# Antibody Fv variants against ribosomal protein eL21

The target was large ribosomal subunit protein eL21 from Methanoregula boonei.

Target sequence: MAHHNGPRKKTRYKFKKELRQRGLPPVTSVIQQFEVGEKVHIVVNSSVQKGMPHRRFHGLTGTVIGKRGRAWMLTIHDGNAEKTVIARPQHLKAQK

Starting Fv, numbered sequentially along each chain: VH: QITLKESGPTLVKPTQTLTLTCTFSGFSLSTSNFLVSWIRQPPGKALEWLASIITNDYKTYNPSLKSRLTVTKDTSKNQVVLTMTNMDPVDTATYYCARSKRTAFRYWGQGTLVTVSS VL: DIQMTQSPSSLSTSVGDRVTITCRASQDIDDNLAWYQQKPGKAPKLLIYDADKLQSGVASRFSGSGSGTDFTFTISSLQPEDVATYFCQQGDGILYTFGQGTKLEIK

Co-folded model of the target and the binder:
Amino acid sequence: MAHHNGPRKKTRYKFKKELRQRGLPPVTSVIQQFEVGEKVHIVVNSSVQKGMPHRRFHGLTGTVIGKRGRAWMLTIHDGNAEKTVIARPQHLKAQK
Amino acid sequence: QITLKESGPTLVKPTQTLTLTCTFSGFSLSTSNFLVSWIRQPPGKALEWLASIITNDYKTYNPSLKSRLTVTKDTSKNQVVLTMTNMDPVDTATYYCARSKRTAFRYWGQGTLVTVSS
Amino acid sequence: DIQMTQSPSSLSTSVGDRVTITCRASQDIDDNLAWYQQKPGKAPKLLIYDADKLQSGVASRFSGSGSGTDFTFTISSLQPEDVATYFCQQGDGILYTFGQGTKLEIK
Repeated sequence: MAHHNGPRKKTRYKFKKELRQRGLPPVTSVIQQFEVGEKVHIVVNSSVQKGMPHRRFHGLTGTVIGKRGRAWMLTIHDGNAEKTVIARPQHLKAQK
Repeated sequence: QITLKESGPTLVKPTQTLTLTCTFSGFSLSTSNFLVSWIRQPPGKALEWLASIITNDYKTYNPSLKSRLTVTKDTSKNQVVLTMTNMDPVDTATYYCARSKRTAFRYWGQGTLVTVSS
Repeated sequence: DIQMTQSPSSLSTSVGDRVTITCRASQDIDDNLAWYQQKPGKAPKLLIYDADKLQSGVASRFSGSGSGTDFTFTISSLQPEDVATYFCQQGDGILYTFGQGTKLEIK
């Protein structure tokens, strides 16, 4: 049976609304730049798969040591260990 | 306004250790974010990056020379120091210190020529 | 280990001419490339950073373009004071590499 326009039209409109409410990262977070030696916070954005650091590093503060492609390289202290983390800017927030 | 100045010996004998100091004016290593690097240039040849040191004391070295290089900082004296062991005549070059802006070297010292000969 | 191959190695041209120098990286470095001018006996001077950004105080006849592996440096109208050696430099990762340089002379 072809119940063709009503339910599908409403469903399609609802899907459009839901997609618009999905959290795409702001353009500014994609293009934000850091300076080498600057401290940044790791704020994992689970909606962004590319350049996502391991979730255990969420909330840690790192120091920018370089840039690899469009991602930033950081050092962090995980306990007493110093580790290198690579993350795209969408997962990073400048420390004030 | 921001200036860098290299100091140290201009003549070194083979096998000796070279120590060069970069002194900064116009910014403070203790209050600023920085990446400071040592770069050398043999006469008539290309620039060669040697070592870098960052605000949090993170250090990087040219892999081909890593066993001979040590870079340190003394924030109280506003200085960065390069040590290079086992000098050879092929290490004759002008040695520069430089401070980065992003991933480029915005500020350079005037350079110091180090000659390695008997 | 990123190698930078610069072309040509030397160039002789006339005042007012357009000058083009190229630099190729051995792997993708995004826009992490700088261009420098060096006159004899002097330290390098930064002209272009982030591949295409003009450094403050640098004449507008200098420009850069490219991303990835292929980069171009241009002087739109050569002036007598532009006689120098020009270098590219990559800053991708935590290691830094310079091109071998292009010696620019006036005919």

Every structure and binding outcome here came from computation, not experiment.

## Mutant 1

The starting design received VH p.Thr55Val and VL p.Asp30Ser/p.Asn32Tyr/p.Gly93Asp. VH Thr55 had touched target Gly37. In VL, Asp30 had contacted target Gly69 and Arg70, Asn32 had grazed Lys67 and Gly69, and Gly93 had shared a backbone hydrogen bond with Lys67. The predicted loss was large. No reliable pose emerged, and no single change could be blamed.

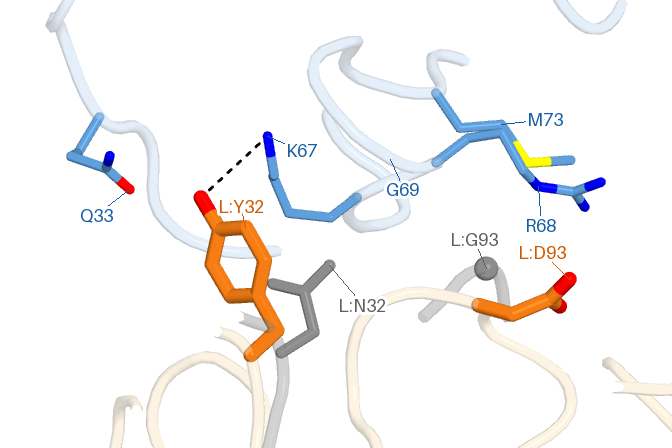
VL p.Gly93Asp/p.Asn32Tyr, old side chains gray and new orange, with target Lys67, Arg68, Gly69 and Met73 in blue. These views use one predicted model apiece and draw its polar contacts as dashes; only those that persist from model to model count as bonds in the text.

## Mutant 2

VL p.Asp30Tyr replaced an acid that lay against target Gly69 and formed a salt bridge with Arg70. The modelled interaction was essentially unchanged, so the starting design remained the current lead. Tyrosine kept the Gly69 contact, and VH gained contacts elsewhere, suggesting that the bridge was dispensable or compensated.

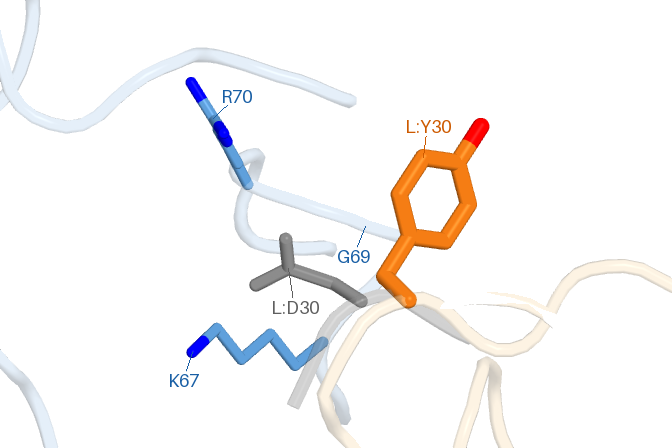
VL p.Asp30Tyr with target Lys67, Gly69 and Arg70.

## Mutant 3

VH p.Asn33Asp/p.Leu35Glu altered residues touching target Gly37 and Val36, while VL p.Asp92Tyr/p.Gly93Asp altered those bonded to target Lys67, Arg68 and Gly69. The combination was expected to hurt greatly. The Fv could not be placed confidently; acids beside a hydrophobic side chain and a paired backbone may have been costly to bury.

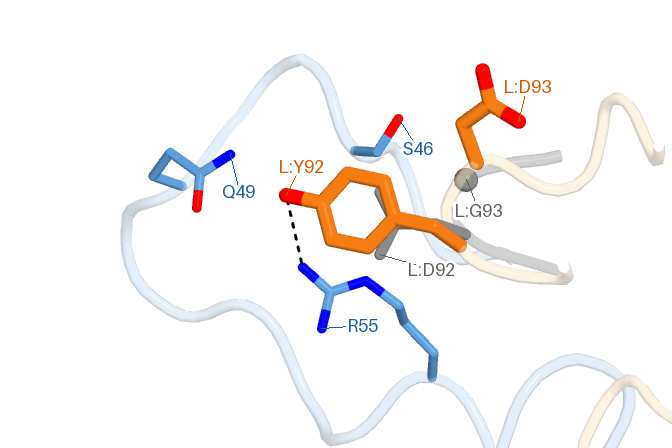
VL p.Asp92Tyr/p.Gly93Asp, the old binder overlaid on the new pose, with target Ser46, Gln49 and Arg55.

## Mutant 4

In VH p.Phe34Leu/p.Ile54Tyr, the original phenylalanine had brushed target Val36 and Gly37, and the isoleucine had rested on Val36 and Ile65. The modelled interaction got weaker. VH Leu34 and Tyr54 added hydrogen bonds to the target backbone at Val36 and Ile65, respectively, so the contacts did not explain the loss.

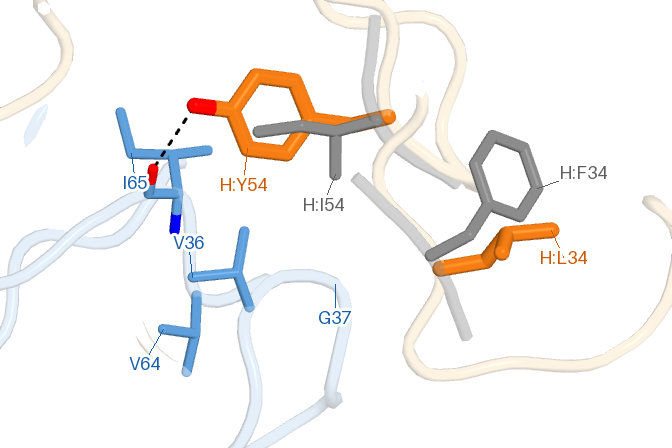
VH p.Phe34Leu/p.Ile54Tyr with target Val36, Gly37, Val64 and Ile65.

## Mutant 5

VH p.Asn56Lys accompanied VL p.Ile94Pro. The asparagine had touched target Thr63 and hydrogen-bonded to Thr75; the isoleucine had covered target Ile65 and Met73. A large predicted loss followed, with no dependable pose. Lysine may have suited the threonines poorly, or proline may have distorted CDR-L3.

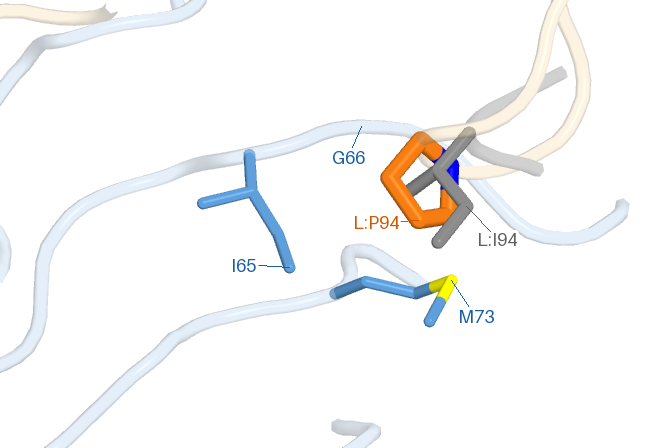
VL p.Ile94Pro with target Ile65, Gly66 and Met73.

## Mutant 6

VH p.Ile54Met changed a contact with target Val36 and Ile65, and VL p.Asp92Glu lengthened an acid bonded to target Arg68 and Gly69. The pair was expected to hurt. Most contacts survived, but the Arg68 salt bridge did not. Longer, more flexible side chains possibly fitted less precisely.

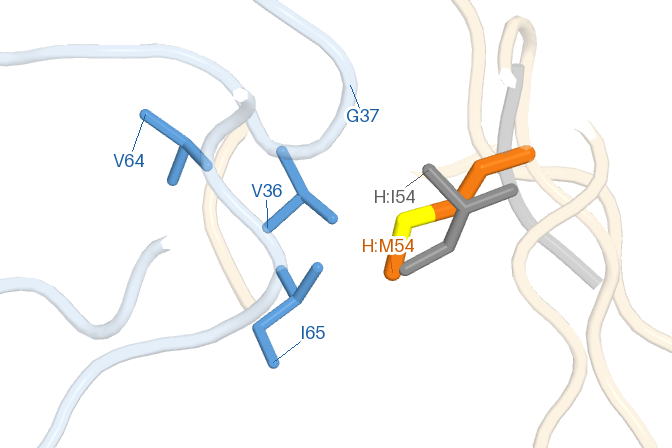
VH p.Ile54Met with target Val36, Gly37, Val64 and Ile65.

## Mutant 7

VH p.Thr55Arg and VL p.Asp30Arg replaced the neighbour of target Gly37 and the salt-bridge partner of target Arg70. The modelled interaction became far weaker, and its geometry was uncertain. Crowding at Gly37 and repulsion from Arg70 were both plausible causes.

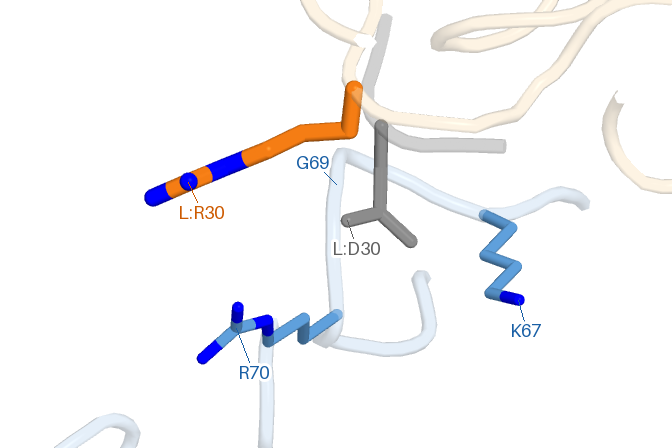
VL p.Asp30Arg with target Lys67, Gly69 and Arg70.

## Mutant 8

VH p.Thr55Gln was paired with VL p.Asn32Tyr. The threonine had met target Gly37, while the asparagine had only skimmed target Lys67 and Gly69. The result was a large predicted loss. No trustworthy pose was available to show whether either larger side chain lacked room.

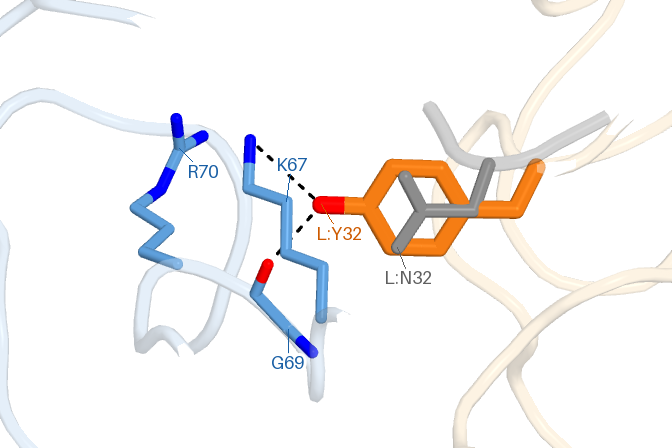
VL p.Asn32Tyr with target Lys67, Gly69 and Arg70.

## Mutant 9

VH p.Thr55Asn and VL p.Asp30Tyr changed the residues facing target Gly37 and target Gly69 and Arg70, respectively. The modelled interaction got stronger, and this mutant became the current lead. VH Asn55 lay against Gly37 and hydrogen-bonded to its backbone, while VL Tyr30 touched Gly69. Because the tyrosine alone had been neutral, the asparagine probably drove the gain. A short amide suits the accessible backbone of glycine, although threonine had made a similar bond in mutants 2 and 4 without a gain.

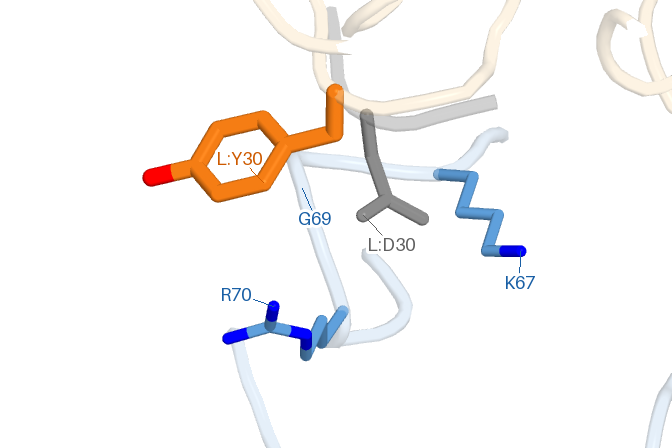
VL p.Asp30Tyr with target Lys67, Gly69 and Arg70.

## Mutant 10

VH p.Tyr58Phe removed the hydroxyl from a ring lying on target Ile65 and Thr75, and VL p.Tyr30Asp reverted the residue touching target Gly69. The prediction hardly moved, and neither change was kept. Phenylalanine preserved both contacts and aspartate regained the salt bridge to target Arg70. The ring at VH 58 thus seemed more relevant than its hydroxyl.

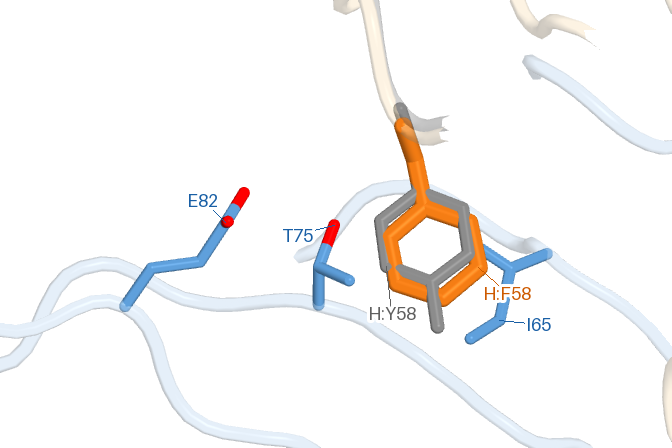
VH p.Tyr58Phe with target Ile65, Thr75 and Glu82.

## Mutant 11

VH p.Arg102His came with VL p.Tyr30Phe. The arginine had touched target Gln33 and held Glu35 by a salt bridge and a backbone hydrogen bond; the tyrosine had touched target Gly69. Predicted binding stayed level, leaving the current lead in place. Histidine contacted Glu35 and the target Phe34 backbone, and phenylalanine covered Gly69 and Arg70. VH Lys101 took over the Glu35 bridge, perhaps compensating.

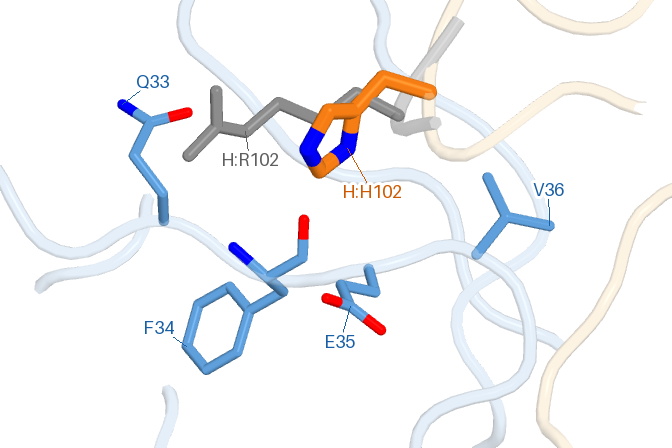
VH p.Arg102His with target Gln33, Phe34, Glu35 and Val36.

## Mutant 12

This mutant carried VH p.Leu35Gln/p.Ile54Val/p.Ser100Thr/p.Lys101Met. Leucine and isoleucine had shared target Val36, with isoleucine also reaching Ile65; serine had lacked a stable contact, and lysine had grazed target Glu35. A slight predicted gain carried all four changes into the current lead. VH Gln35 and Val54 still met Val36, Thr100 and Met101 brushed Glu35, and VH Asn33 newly reached target Glu38. With one Ile65 contact also lost, the cause was unclear.

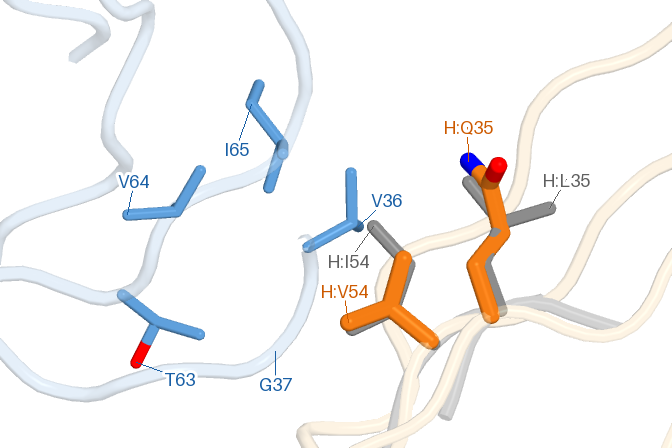
VH p.Leu35Gln/p.Ile54Val with target Val36, Gly37 and Ile65.

## Mutant 13

VH p.Asn56Ser shortened the partner of target Thr63 and Thr75, and VL p.Asn32Trp enlarged a residue hydrogen-bonded to the target Gly69 backbone. Together they were expected to hurt. Tryptophan kept that bond and packed against target Lys67 and Gly69, but serine made no hydrogen bond to Thr75, which may have outweighed the added packing.

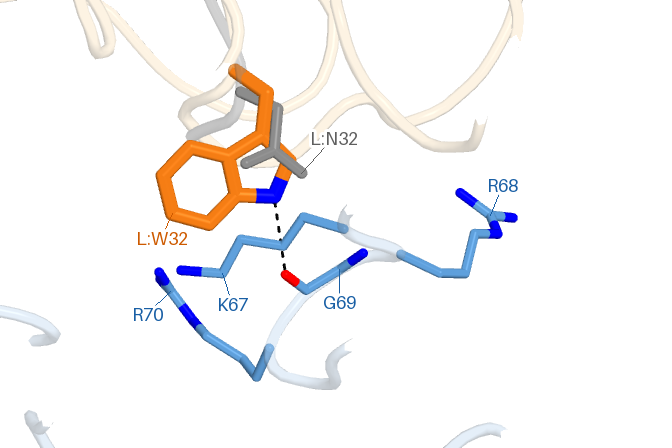
VL p.Asn32Trp with target Lys67, Arg68, Gly69 and Arg70.

## Mutant 14

VL p.Asp31Ile replaced an acid that had originally formed a salt bridge with target Lys67 but only grazed it in the current lead. The change was expected to help and was carried forward. Isoleucine made no stable contact itself, yet VL Tyr30 gained a hydrogen bond to target Arg70 and VL Asn32 settled against Lys67. The benefit was therefore probably indirect, through the positioning of CDR-L1.

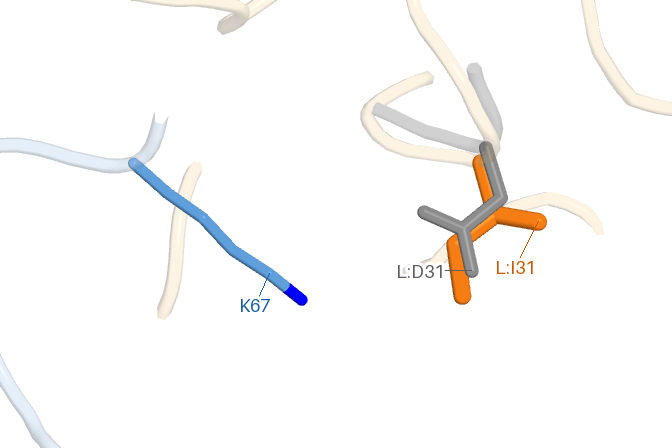
VL p.Asp31Ile with target Lys67.

## Mutant 15

In VL p.Asp92Gln/p.Gly93Leu, the aspartate had contacted target Arg68 and the Gly69 backbone, and the glycine had paired with the Lys67 backbone. The modelled interaction weakened sharply. Those contacts persisted and leucine reached target Arg68 and Met73, but both CDR-L1 contacts gained in mutant 14 disappeared. Bulk at VL 93 may have shifted the neighbouring loop, though removing the acid could also have contributed.

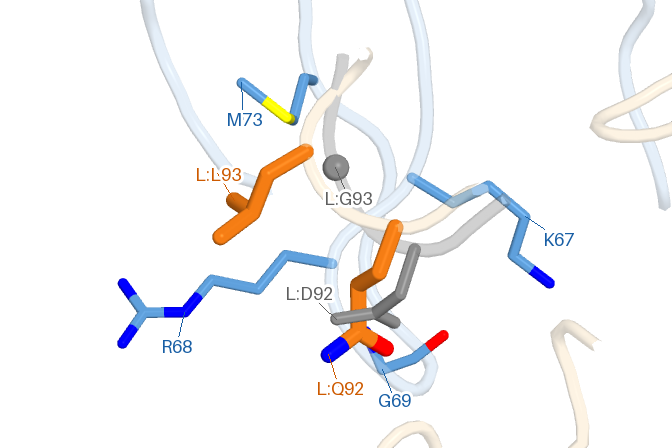
VL p.Asp92Gln/p.Gly93Leu with target Lys67, Arg68, Gly69 and Met73.

## Mutant 16

VH p.Gln35Ile/p.Val54Gln/p.Asn55Gln altered the cluster on target Val36 and Gly37, and VL p.Ile94Phe altered the contact with target Ile65 and Met73. The predicted loss was severe. No convincing pose remained, possibly because the larger side chains overfilled the interface.

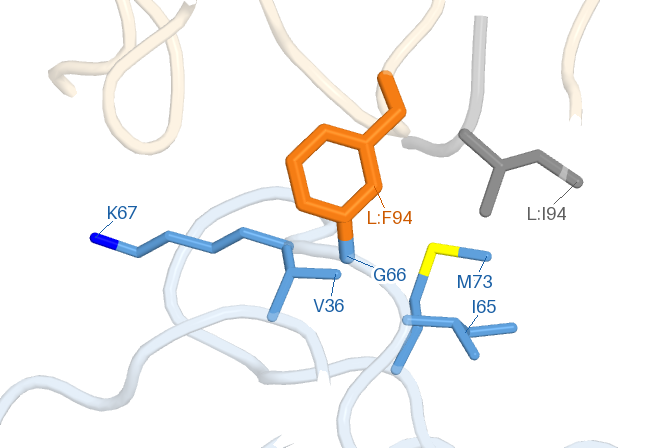
VL p.Ile94Phe with target Val36, Ile65, Lys67 and Met73.

## Mutant 17

VH p.Asn33Arg/p.Thr100Ile was combined with VL p.Asn32Trp/p.Gly93Ile. VH Asn33 had touched target Gly37 and Glu38, VH Thr100 had skimmed Glu35, and the VL pair had bonded to the target backbone at Gly69 and Lys67. The modelled interaction got much weaker. Both VL bonds survived and VH Arg33 formed a salt bridge with Glu35, but VH Arg102 lost its hold on target Gln33 and Glu35. Competition between the arginines or crowding at VL 93 could have been responsible.

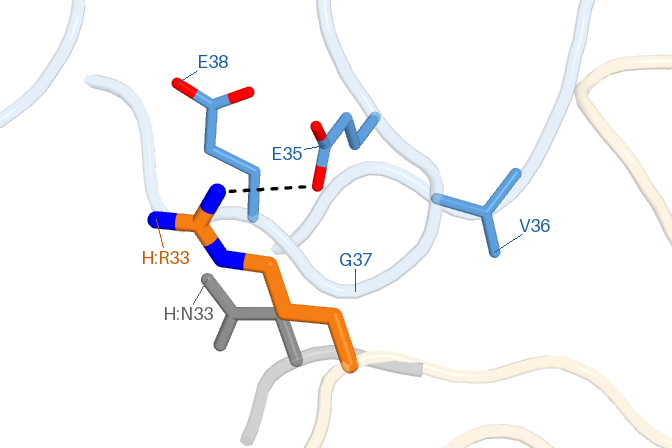
VH p.Asn33Arg with target Glu35, Val36, Gly37 and Glu38.

## Mutant 18

VH p.Asn33Asp/p.Asn55Ile/p.Asn56Lys/p.Met101Lys replaced three asparagines spanning target Gly37, Glu38, Thr63 and Thr75, plus a methionine grazing Glu35. This gave a predicted loss. VH Ile55 no longer held Gly37, and VH Lys56 left the threonines and sat near target Lys39. Lost hydrogen bonds and charge repulsion were likely contributors.

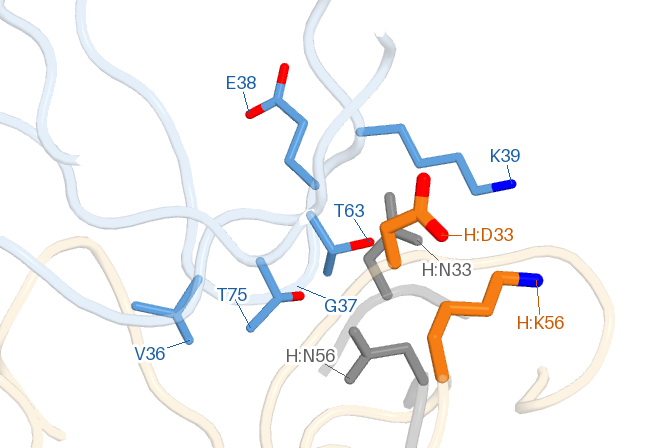
VH p.Asn33Asp/p.Asn56Lys with target Gly37, Glu38, Lys39, Thr63 and Thr75.

## Mutant 19

VL p.Tyr30Asp removed a tyrosine that covered target Gly69 and Arg70 and hydrogen-bonded to the latter. No appreciable change was predicted, and the current lead stood. Aspartate touched both residues and restored the Arg70 salt bridge, while VL Asn32 slipped off target Lys67, apparently an even exchange.

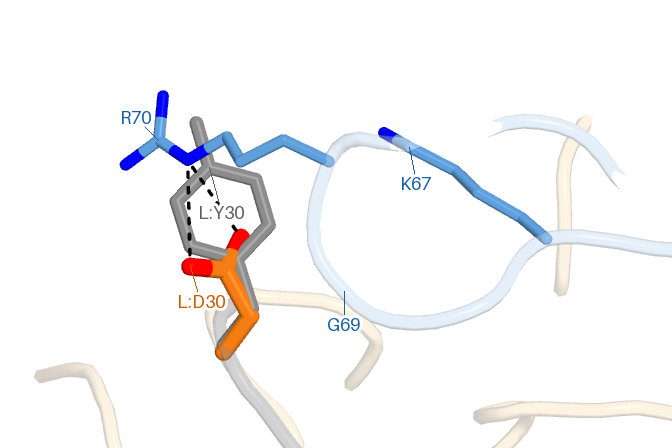
VL p.Tyr30Asp with target Lys67, Gly69 and Arg70.

## Final design and target preferences

Mutant 14 was the best overall, with a confidently modelled interface and a large predicted gain over the start. It carried VH p.Leu35Gln/p.Ile54Val/p.Thr55Asn/p.Ser100Thr/p.Lys101Met and VL p.Asp30Tyr/p.Asp31Ile.

Final Fv: VH: QITLKESGPTLVKPTQTLTLTCTFSGFSLSTSNFQVSWIRQPPGKALEWLASIVNNDYKTYNPSLKSRLTVTKDTSKNQVVLTMTNMDPVDTATYYCARTMRTAFRYWGQGTLVTVSS VL: DIQMTQSPSSLSTSVGDRVTITCRASQDIYINLAWYQQKPGKAPKLLIYDADKLQSGVASRFSGSGSGTDFTFTISSLQPEDVATYFCQQGDGILYTFGQGTKLEIK

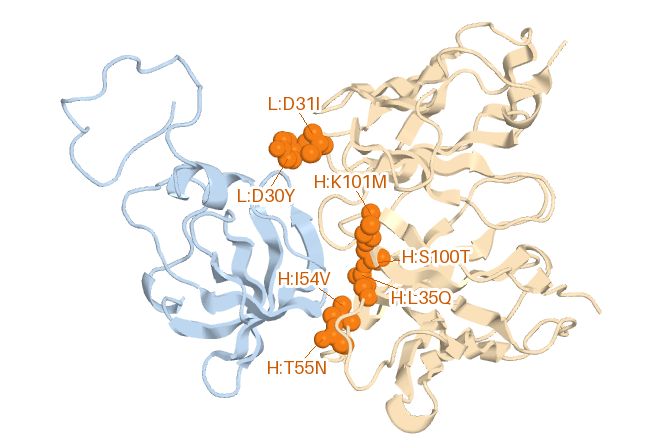
The final complex, target pale blue and binder pale orange, with side chains differing from the start as orange spheres.

The predictions favored compact hydrogen-bonding residues: VH Asn55 at target Gly37, VH Asn56 at target Thr75, and VL Asn32, Asp92 and Gly93 along target Lys67 to Gly69. The target's hydrophobic Val36, Ile65 and Met73 were best covered by branched aliphatic residues at VH 54 and VL 94 and an aromatic ring at VH 58. VH Arg102 engaged target Gln33 and Glu35, although histidine was tolerated alongside VH Lys101. VL 30 accepted an acid or an aromatic residue, and VL 31 favored isoleucine over aspartate.

The predictions disfavored every mutant that replaced VL Gly93 or Asp92, put an aromatic residue at VL 32, replaced VH Asn56, or placed valine, isoleucine, glutamine or arginine at VH 55. Those changes always came with others, so their individual costs remained uncertain. Overall, the predictions favored a close fit to the target backbone over added bulk.